The target is UPF0122 protein DHG49_02870 from Eubacteriales, possibly a single domain of it.

Target sequence: MDAKIDAMEITRLKDVYGALLTDRQAEMLSLFYDFDNSLSEIAEQYGVSRQAVRDVIERAKVQLAELEVKLGFAKKIAETLEICKRLRTSYRERDDAAALAETLEAVWEKKNGIVFGTQ

Starting minibinder sequence: MSLDEKIEAYLDAFEDGDEDGALRAYASAFGYDVSDPDLSEEDRKILRVMKRAMERAARLAARELGFSVREFLRIIVKADARAN

Predicted complex (target, then binder):
């Protein structure tokens, strides 16, 4: 995978799911992907090895991917935005709010695998 | 309360900036009581993530198309709540 594309995807997932990571995970991801700090710079800041930083970052990336597989919210947000952009550029006359509503409903009616509580 | 009434309560709290009330009303629309001791803290965090994801999508839609955030948020929340 292109490292630039990987960074963009991780930033998207972190923006949606970051509150579900530990503070350490979220901060190290931000330093690495948002602020372009090297593993060595992060390791120095935290007083740990480069490998420890790498391990935290890789575990956080796996957790973000697993959350997106389960919940799909980053995809739904992206699809919502793409639908709106397409409609803005395709319609000169905004004459069918019902069609817009139906399209957005279809994106958000997709069932996810989450179940709250015991079971 | 009907689902429609629960969603309107959420939208009112959202517009008032009442974050705790908004989360409580949002969760109720999905059949959950945030004060229920059987609801885990992780489940509460997931509900907050769900709520914020839908709010972000509604803001993006409103920005692109010029309709109100409230209108898009109603569409999005109702659709997802009915799917469950």

Nothing here rests on a binding measurement: every structure and outcome is computed.

Ala53Met/Glu64Asp/Ala83Gly is predicted to weaken binding. In the starting design, our first reference, binder Ala53 rests on target Phe73 and Ala83 on target Glu109, while Glu64 lies along target Leu81, Cys84 and Lys85 and forms a salt bridge with Arg88. The candidate cannot be placed reliably on the target. Crowding by methionine, aspartate's shorter reach or a helix loosened by glycine could each be responsible.

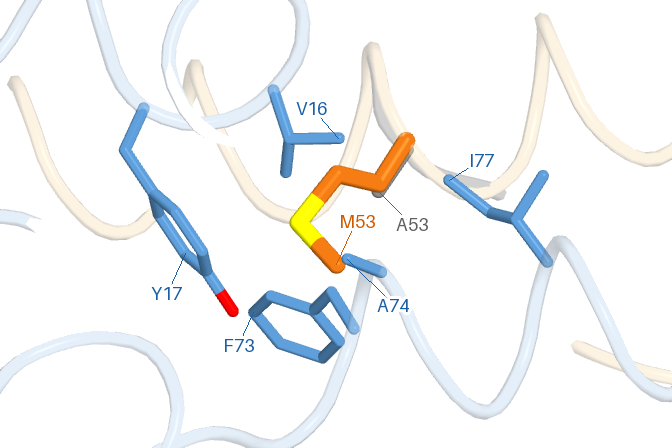
Ala53Met, overlaid on the earlier design's pose near target Val16, Tyr17, Phe73 and Ile77, with the old side chain gray, the new one orange and target residues blue. Dashes in these pictures mark polar contacts in a single prediction; the description keeps to bonds found in a majority of the models.

Ile46Tyr/Met50Val on the binder: predicted binding is down against the reference. Both sites are on binder helix 3, where Ile46 meets target Leu20, Ile114 and Phe116, and Met50 meets target Phe73 and Phe116. Again the binding geometry is uncertain. A bulky ring beside a shortened side chain may fit this hydrophobic patch poorly.

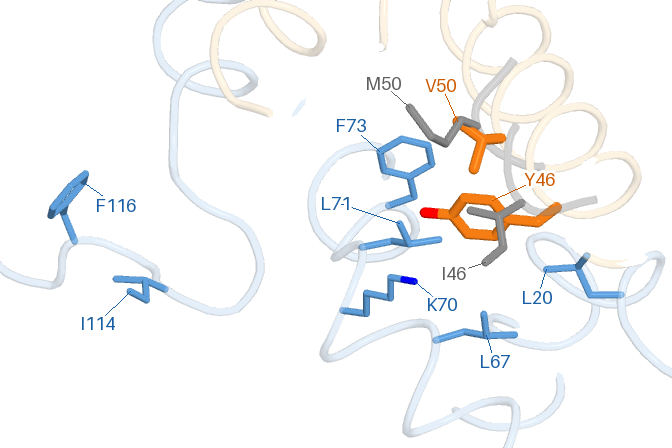
Ile46Tyr and Met50Val with target Leu20, Leu71, Phe73, Ile114 and Phe116.

In silico, the affinity of Met50Arg/Ala57Val/Leu65Tyr improves over the reference, and the binder shifts on the target. Along helix 3, Arg50 keeps target Phe73 but lets go of Phe116. Val57 holds target Ile77, Thr80 and Leu81, where alanine touched Thr80 and Trp108. Tyr65 stays on target Cys84 and Arg88, trading Leu100 for Lys85. Binder Leu60 and Phe67 pick up target Leu81 and Cys84, respectively, as binder Glu64 leaves both. Fuller coverage of this target helix may explain the gain, though no single mutation can claim it. This candidate becomes the reference.

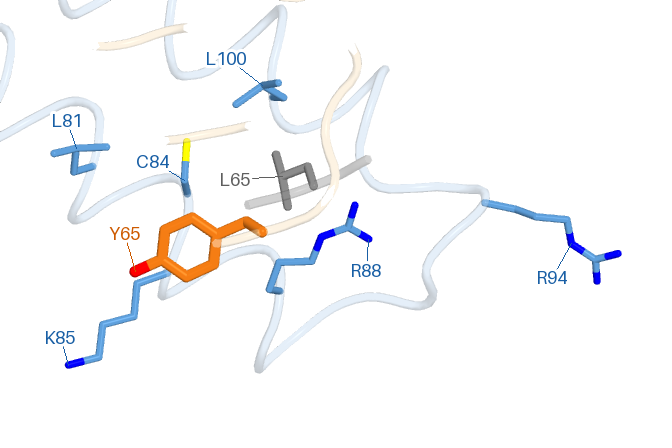
Leu65Tyr with target Leu81, Cys84, Lys85, Arg88 and Leu100.

Asp43Glu/Lys45His weakens binding in the model. Early in binder helix 3, Glu43 touches target Phe116 just as aspartate did, and His45 takes over lysine's contact with target Leu20. The partners are unchanged, so the contacts do not explain the decline.

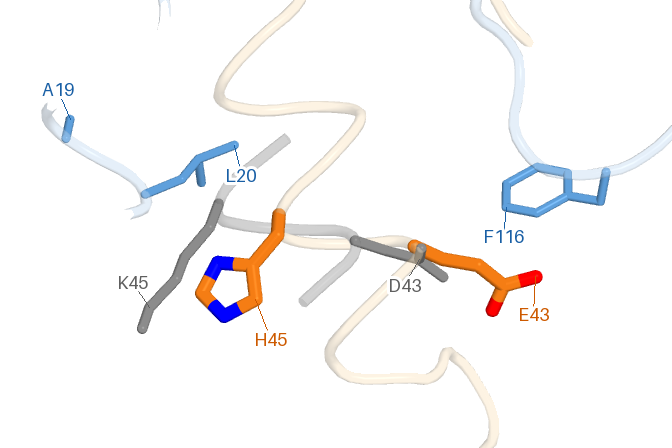
Lys45His and Asp43Glu with target Ala19, Leu20 and Phe116.

Ala53Thr/Met54His on the binder: computed binding is up on the reference. In the middle of helix 3, Ala53 only grazed target Phe73 and Ile77, whereas Thr53 sits firmly against them. His54 replaces methionine on target Trp108. Elsewhere, binder Arg52 gains a hydrogen bond to the backbone of target Asp15, and binder Ile75 reaches target Leu100. Threonine plausibly fills a small gap, and histidine's ring may suit the tryptophan. Both mutations carry forward.

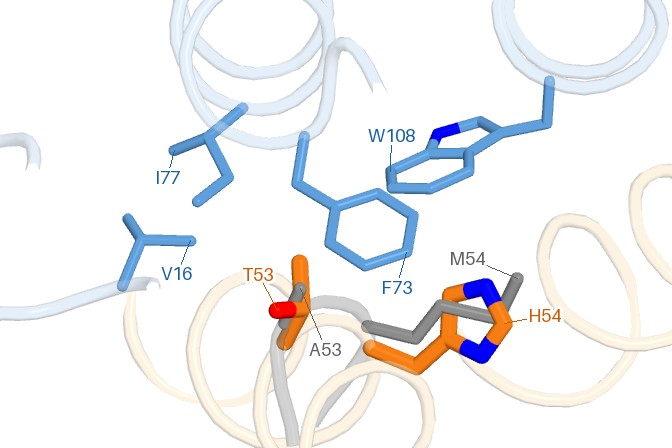
Ala53Thr and Met54His with target Val16, Phe73, Ile77 and Trp108.

The modelled affinity of Ala61Val/Gly66Leu is about on par with the reference. Binder Ala61 was only skimming target Leu81 and Cys84, and valine makes proper contact with Cys84. In the following loop, Gly66 brushed target Arg88, while leucine finds no lasting partner. Binder Glu64 gains a salt bridge to Arg88, but binder Tyr65 loses its backbone hydrogen bond to that residue, and binder Val57 and Leu60 come off target Leu81. Gains and losses appear to cancel, and the reference stays.

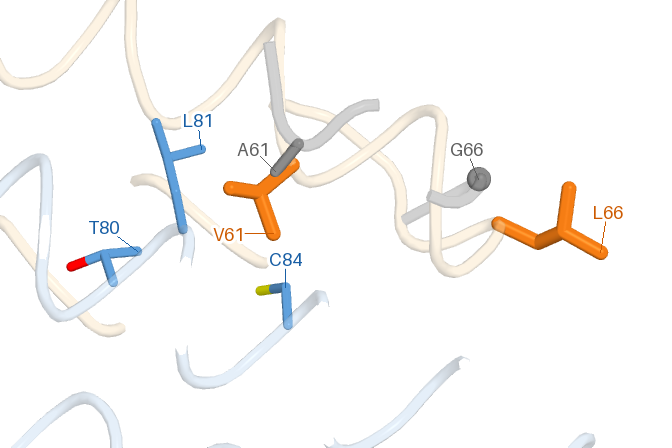
Ala61Val and Gly66Leu with target Thr80, Leu81 and Cys84.

Lys45Met/Ala61Lys is expected to weaken binding sharply. Both original helix 3 residues make only glancing contact, Lys45 with target Ala19 and Leu20, and Ala61 with target Leu81 and Cys84. Even so, the candidate has no dependable placement. One possibility is that a charged lysine at 61 sits badly against a nonpolar surface that tolerated valine, but the mutation at 45 may contribute too.

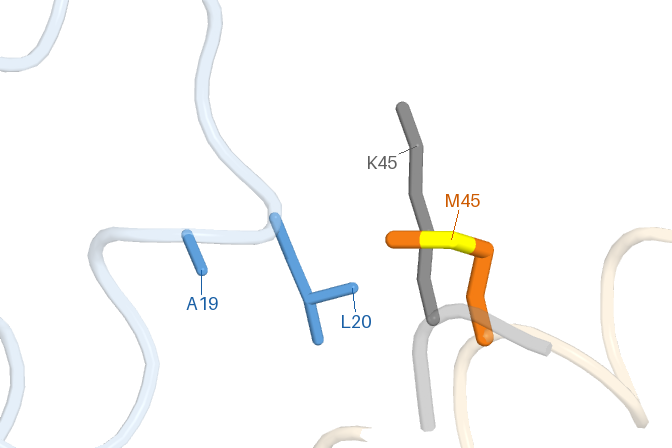
Lys45Met with target Ala19 and Leu20.

Ile75Lys/Asp80Phe on the binder: predicted binding is far down against the reference. On helix 4, Ile75 covered target Leu100, Ala101 and Leu104, and lysine makes no stable contact in its place. Phe80 keeps aspartate's contact with target Trp108 and adds Lys110. The likelier cause is the loss of a branched hydrophobic side chain from a nonpolar patch that offers nothing to a charge.

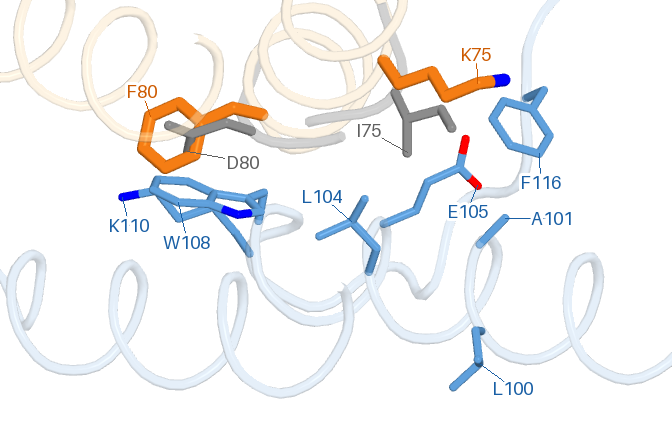
Ile75Lys and Asp80Phe with target Leu100, Ala101, Leu104, Trp108 and Lys110.

In silico, the affinity of Tyr65Val/Ile76Glu declines relative to the reference. Binder Tyr65 spanned target Cys84, Lys85 and Arg88, with a backbone hydrogen bond to Arg88, whereas valine reaches only Cys84. Binder Glu76 retains target Trp108 but loses isoleucine's contact with Leu104. Binder Phe67 also moves from target Cys84 and Arg88 to Ala97. Both helices seem to give up useful packing, which a new salt bridge between binder Glu64 and target Arg88 does not make up for.

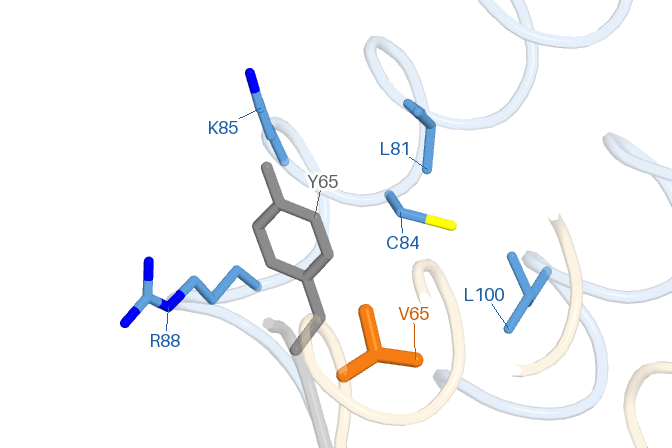
Tyr65Val with target Leu81, Cys84, Lys85, Arg88 and Leu100.

Arg56Phe/Ala61Phe/Asp80Glu is predicted to weaken binding. Binder Arg56 hydrogen-bonded to the backbone of target Asp15, while Phe56 stays largely clear of the target. Phe61 lies against target Thr80, Leu81 and Cys84, and Glu80 keeps target Trp108 while adding a salt bridge to target Lys76. However, binder Val57 moves from target Thr80 and Leu81 to Trp108, and binder Leu60 loses Leu81. The large ring at 61 may be making its contacts by displacing its neighbours.

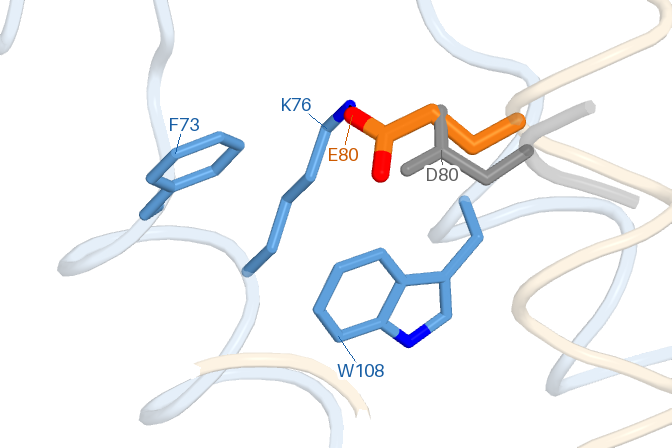
Asp80Glu with target Phe73, Lys76 and Trp108.

Leu60Arg/Arg74His on the binder: modelled binding is up on the reference. Arg60, on helix 3, preserves leucine's contact with target Leu81, presumably through the nonpolar stem of its side chain. Position 74, on helix 4, has no persistent target partner before or after. Binder Arg56 gains a salt bridge with target Asp15, which may help, though the mutated sites themselves offer little explanation. This is the new reference.

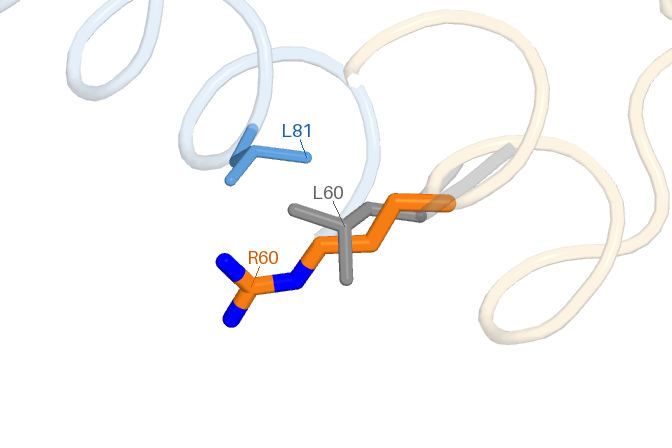
Leu60Arg with target Leu81.

The computed affinity of Val57Met/Ala79His falls below the reference. Binder Met57 keeps target Ile77 and Thr80 but exchanges Leu81 for Trp108. On helix 4, His79 keeps alanine's contacts with target Glu105 and Glu109 and adds a hydrogen bond to Glu109, but loses Trp108. Binder Thr53 also leaves target Phe73, and binder Ile76 leaves target Leu104. The larger side chains may be prying open a close fit.

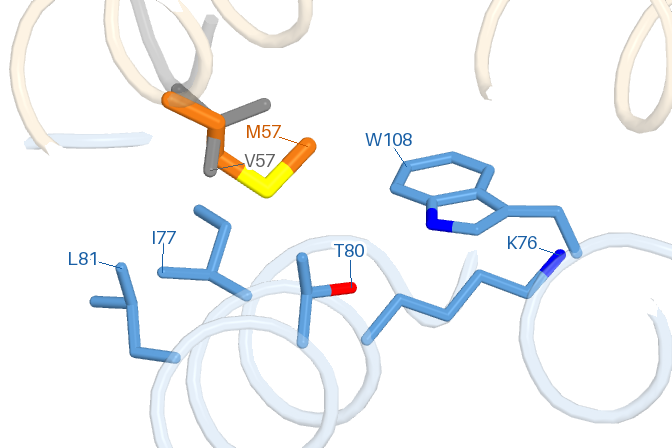
Val57Met with target Ile77, Thr80, Leu81 and Trp108.

Thr53Ile/His54Ala weakens binding in the model. Binder Ile53 retains target Phe73 and Ile77 and extends to Val16, but Ala54 scarcely reaches target Trp108, which histidine covered. Binder Ile46 gains target Phe116. Target Lys76 forms a salt bridge with binder Asp80 but also comes close to the like charge of binder Arg50. Uncovering Trp108 and this repulsion are plausible costs, and the effect of isoleucine alone is unknown.

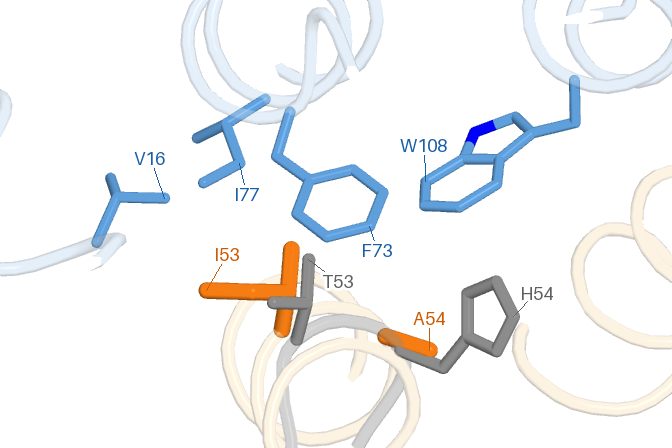
Thr53Ile and His54Ala with target Val16, Phe73, Ile77 and Trp108.

Tyr65Lys/Ile76Leu on the binder: expected binding is far down against the reference. Binder Tyr65 lay across target Cys84, Lys85 and Arg88, and binder Ile76 against target Leu104 and Trp108. The candidate's position on the target is too uncertain to read new contacts. Lysine removes the ring, as valine did, and also brings a positive charge toward Lys85 and Arg88, which may explain the steeper drop. The change of shape at 76 could matter as well.

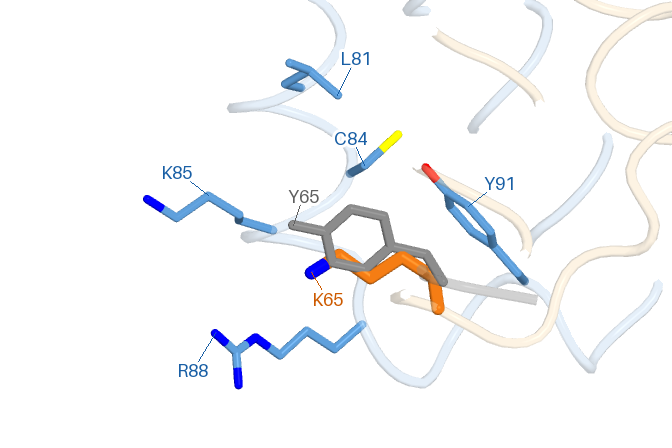
Tyr65Lys with target Leu81, Cys84, Lys85, Arg88 and Tyr91.

In silico, the affinity of Arg56Tyr/Phe72Ile improves over the reference. Binder position 56 trades its salt bridge to target Asp15 for packing against target Ile77, a contact phenylalanine did not make in its own candidate. On helix 4, Ile72 keeps target Leu100 and Leu104 but releases Thr80 and Cys84. Binder Ala61 now meets target Cys84, and binder Glu71 meets target Leu100. The smaller residue at 72 may let its surroundings settle closer, though the pair is only assessed together. Both mutations are kept.

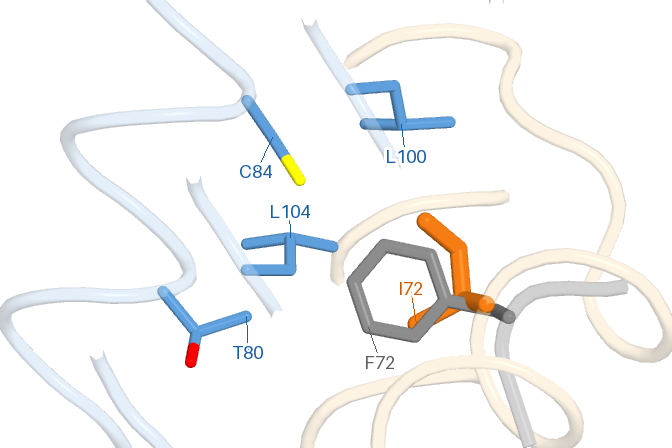
Phe72Ile with target Thr80, Cys84, Leu100 and Leu104.

Lys45Trp/Phe67Thr is predicted to weaken binding. Binder Trp45 makes fuller contact with target Leu20 than lysine did, but binder Ile46 loses that same partner. In the loop, Phe67 bridged target Cys84, Leu87, Arg88 and Leu100, while threonine keeps only Cys84. Binder Tyr65 also loses its backbone hydrogen bond to target Arg88. Removing the ring probably leaves the space between these target helices underfilled.

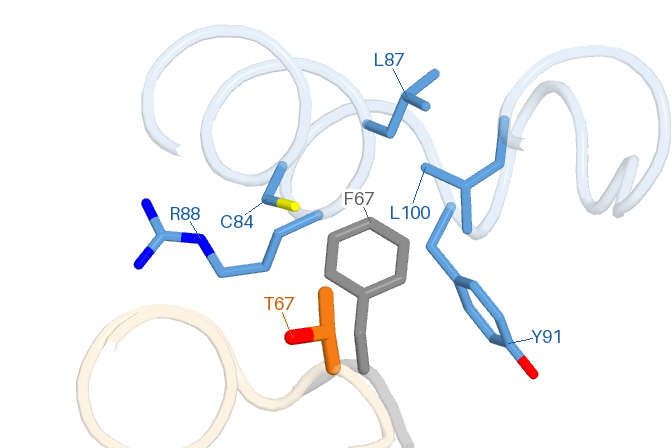
Phe67Thr with target Cys84, Leu87, Arg88, Tyr91 and Leu100.

The best design overall is the Arg56Tyr/Phe72Ile candidate, which carries Met50Arg/Ala53Thr/Met54His/Arg56Tyr/Ala57Val/Leu60Arg/Leu65Tyr/Phe72Ile/Arg74His relative to the start. Its interface is modelled with confidence, and its predicted binding is far better than the starting design's.

Final sequence: MSLDEKIEAYLDAFEDGDEDGALRAYASAFGYDVSDPDLSEEDRKILRVRKRTHEYVARRAAREYGFSVREILHIIVKADARAN

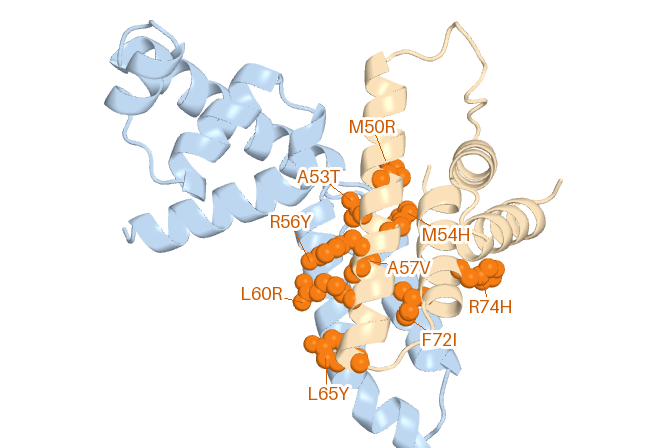
The final complex, with the target pale blue, the binder pale orange and the side chains that differ from the start shown as orange spheres.

For this target, the predictions favor close, mostly nonpolar packing from two binder helices and the loop between them, though each preference is inferred from mutations made in groups. On helix 3, binder Ile46 and Val49 cover target Leu20, and Arg50 lies on target Phe73. Compact, branched side chains at 53 and 57, here threonine and valine, suit the strip formed by target Phe73, Ile77, Thr80 and Leu81, with binder Tyr56 and Arg60 alongside. Position 54 appears to need enough size to reach target Trp108, while 61 is best kept small against target Cys84. Aromatic rings are favored at binder 65 and 67, around target Cys84 and Arg88.

On helix 4, isoleucines at 72, 75 and 76 cover the surface formed by target Leu100, Ala101, Leu104 and Trp108, and a small residue at 79 fits beside that tryptophan. Polar contacts sit at the edges, including binder Arg52 with the backbone of target Val16 and binder Arg82 with target Glu109.

The predictions argue against lysine at binder 61, 65 or 75, glutamate at 76, shrinking 54, 65 or 67, and extra bulk at 57 or 79. No candidate that replaces binder Lys45 comes out ahead. An added salt bridge or hydrogen bond does not appear to pay when it comes at the expense of the surrounding packing.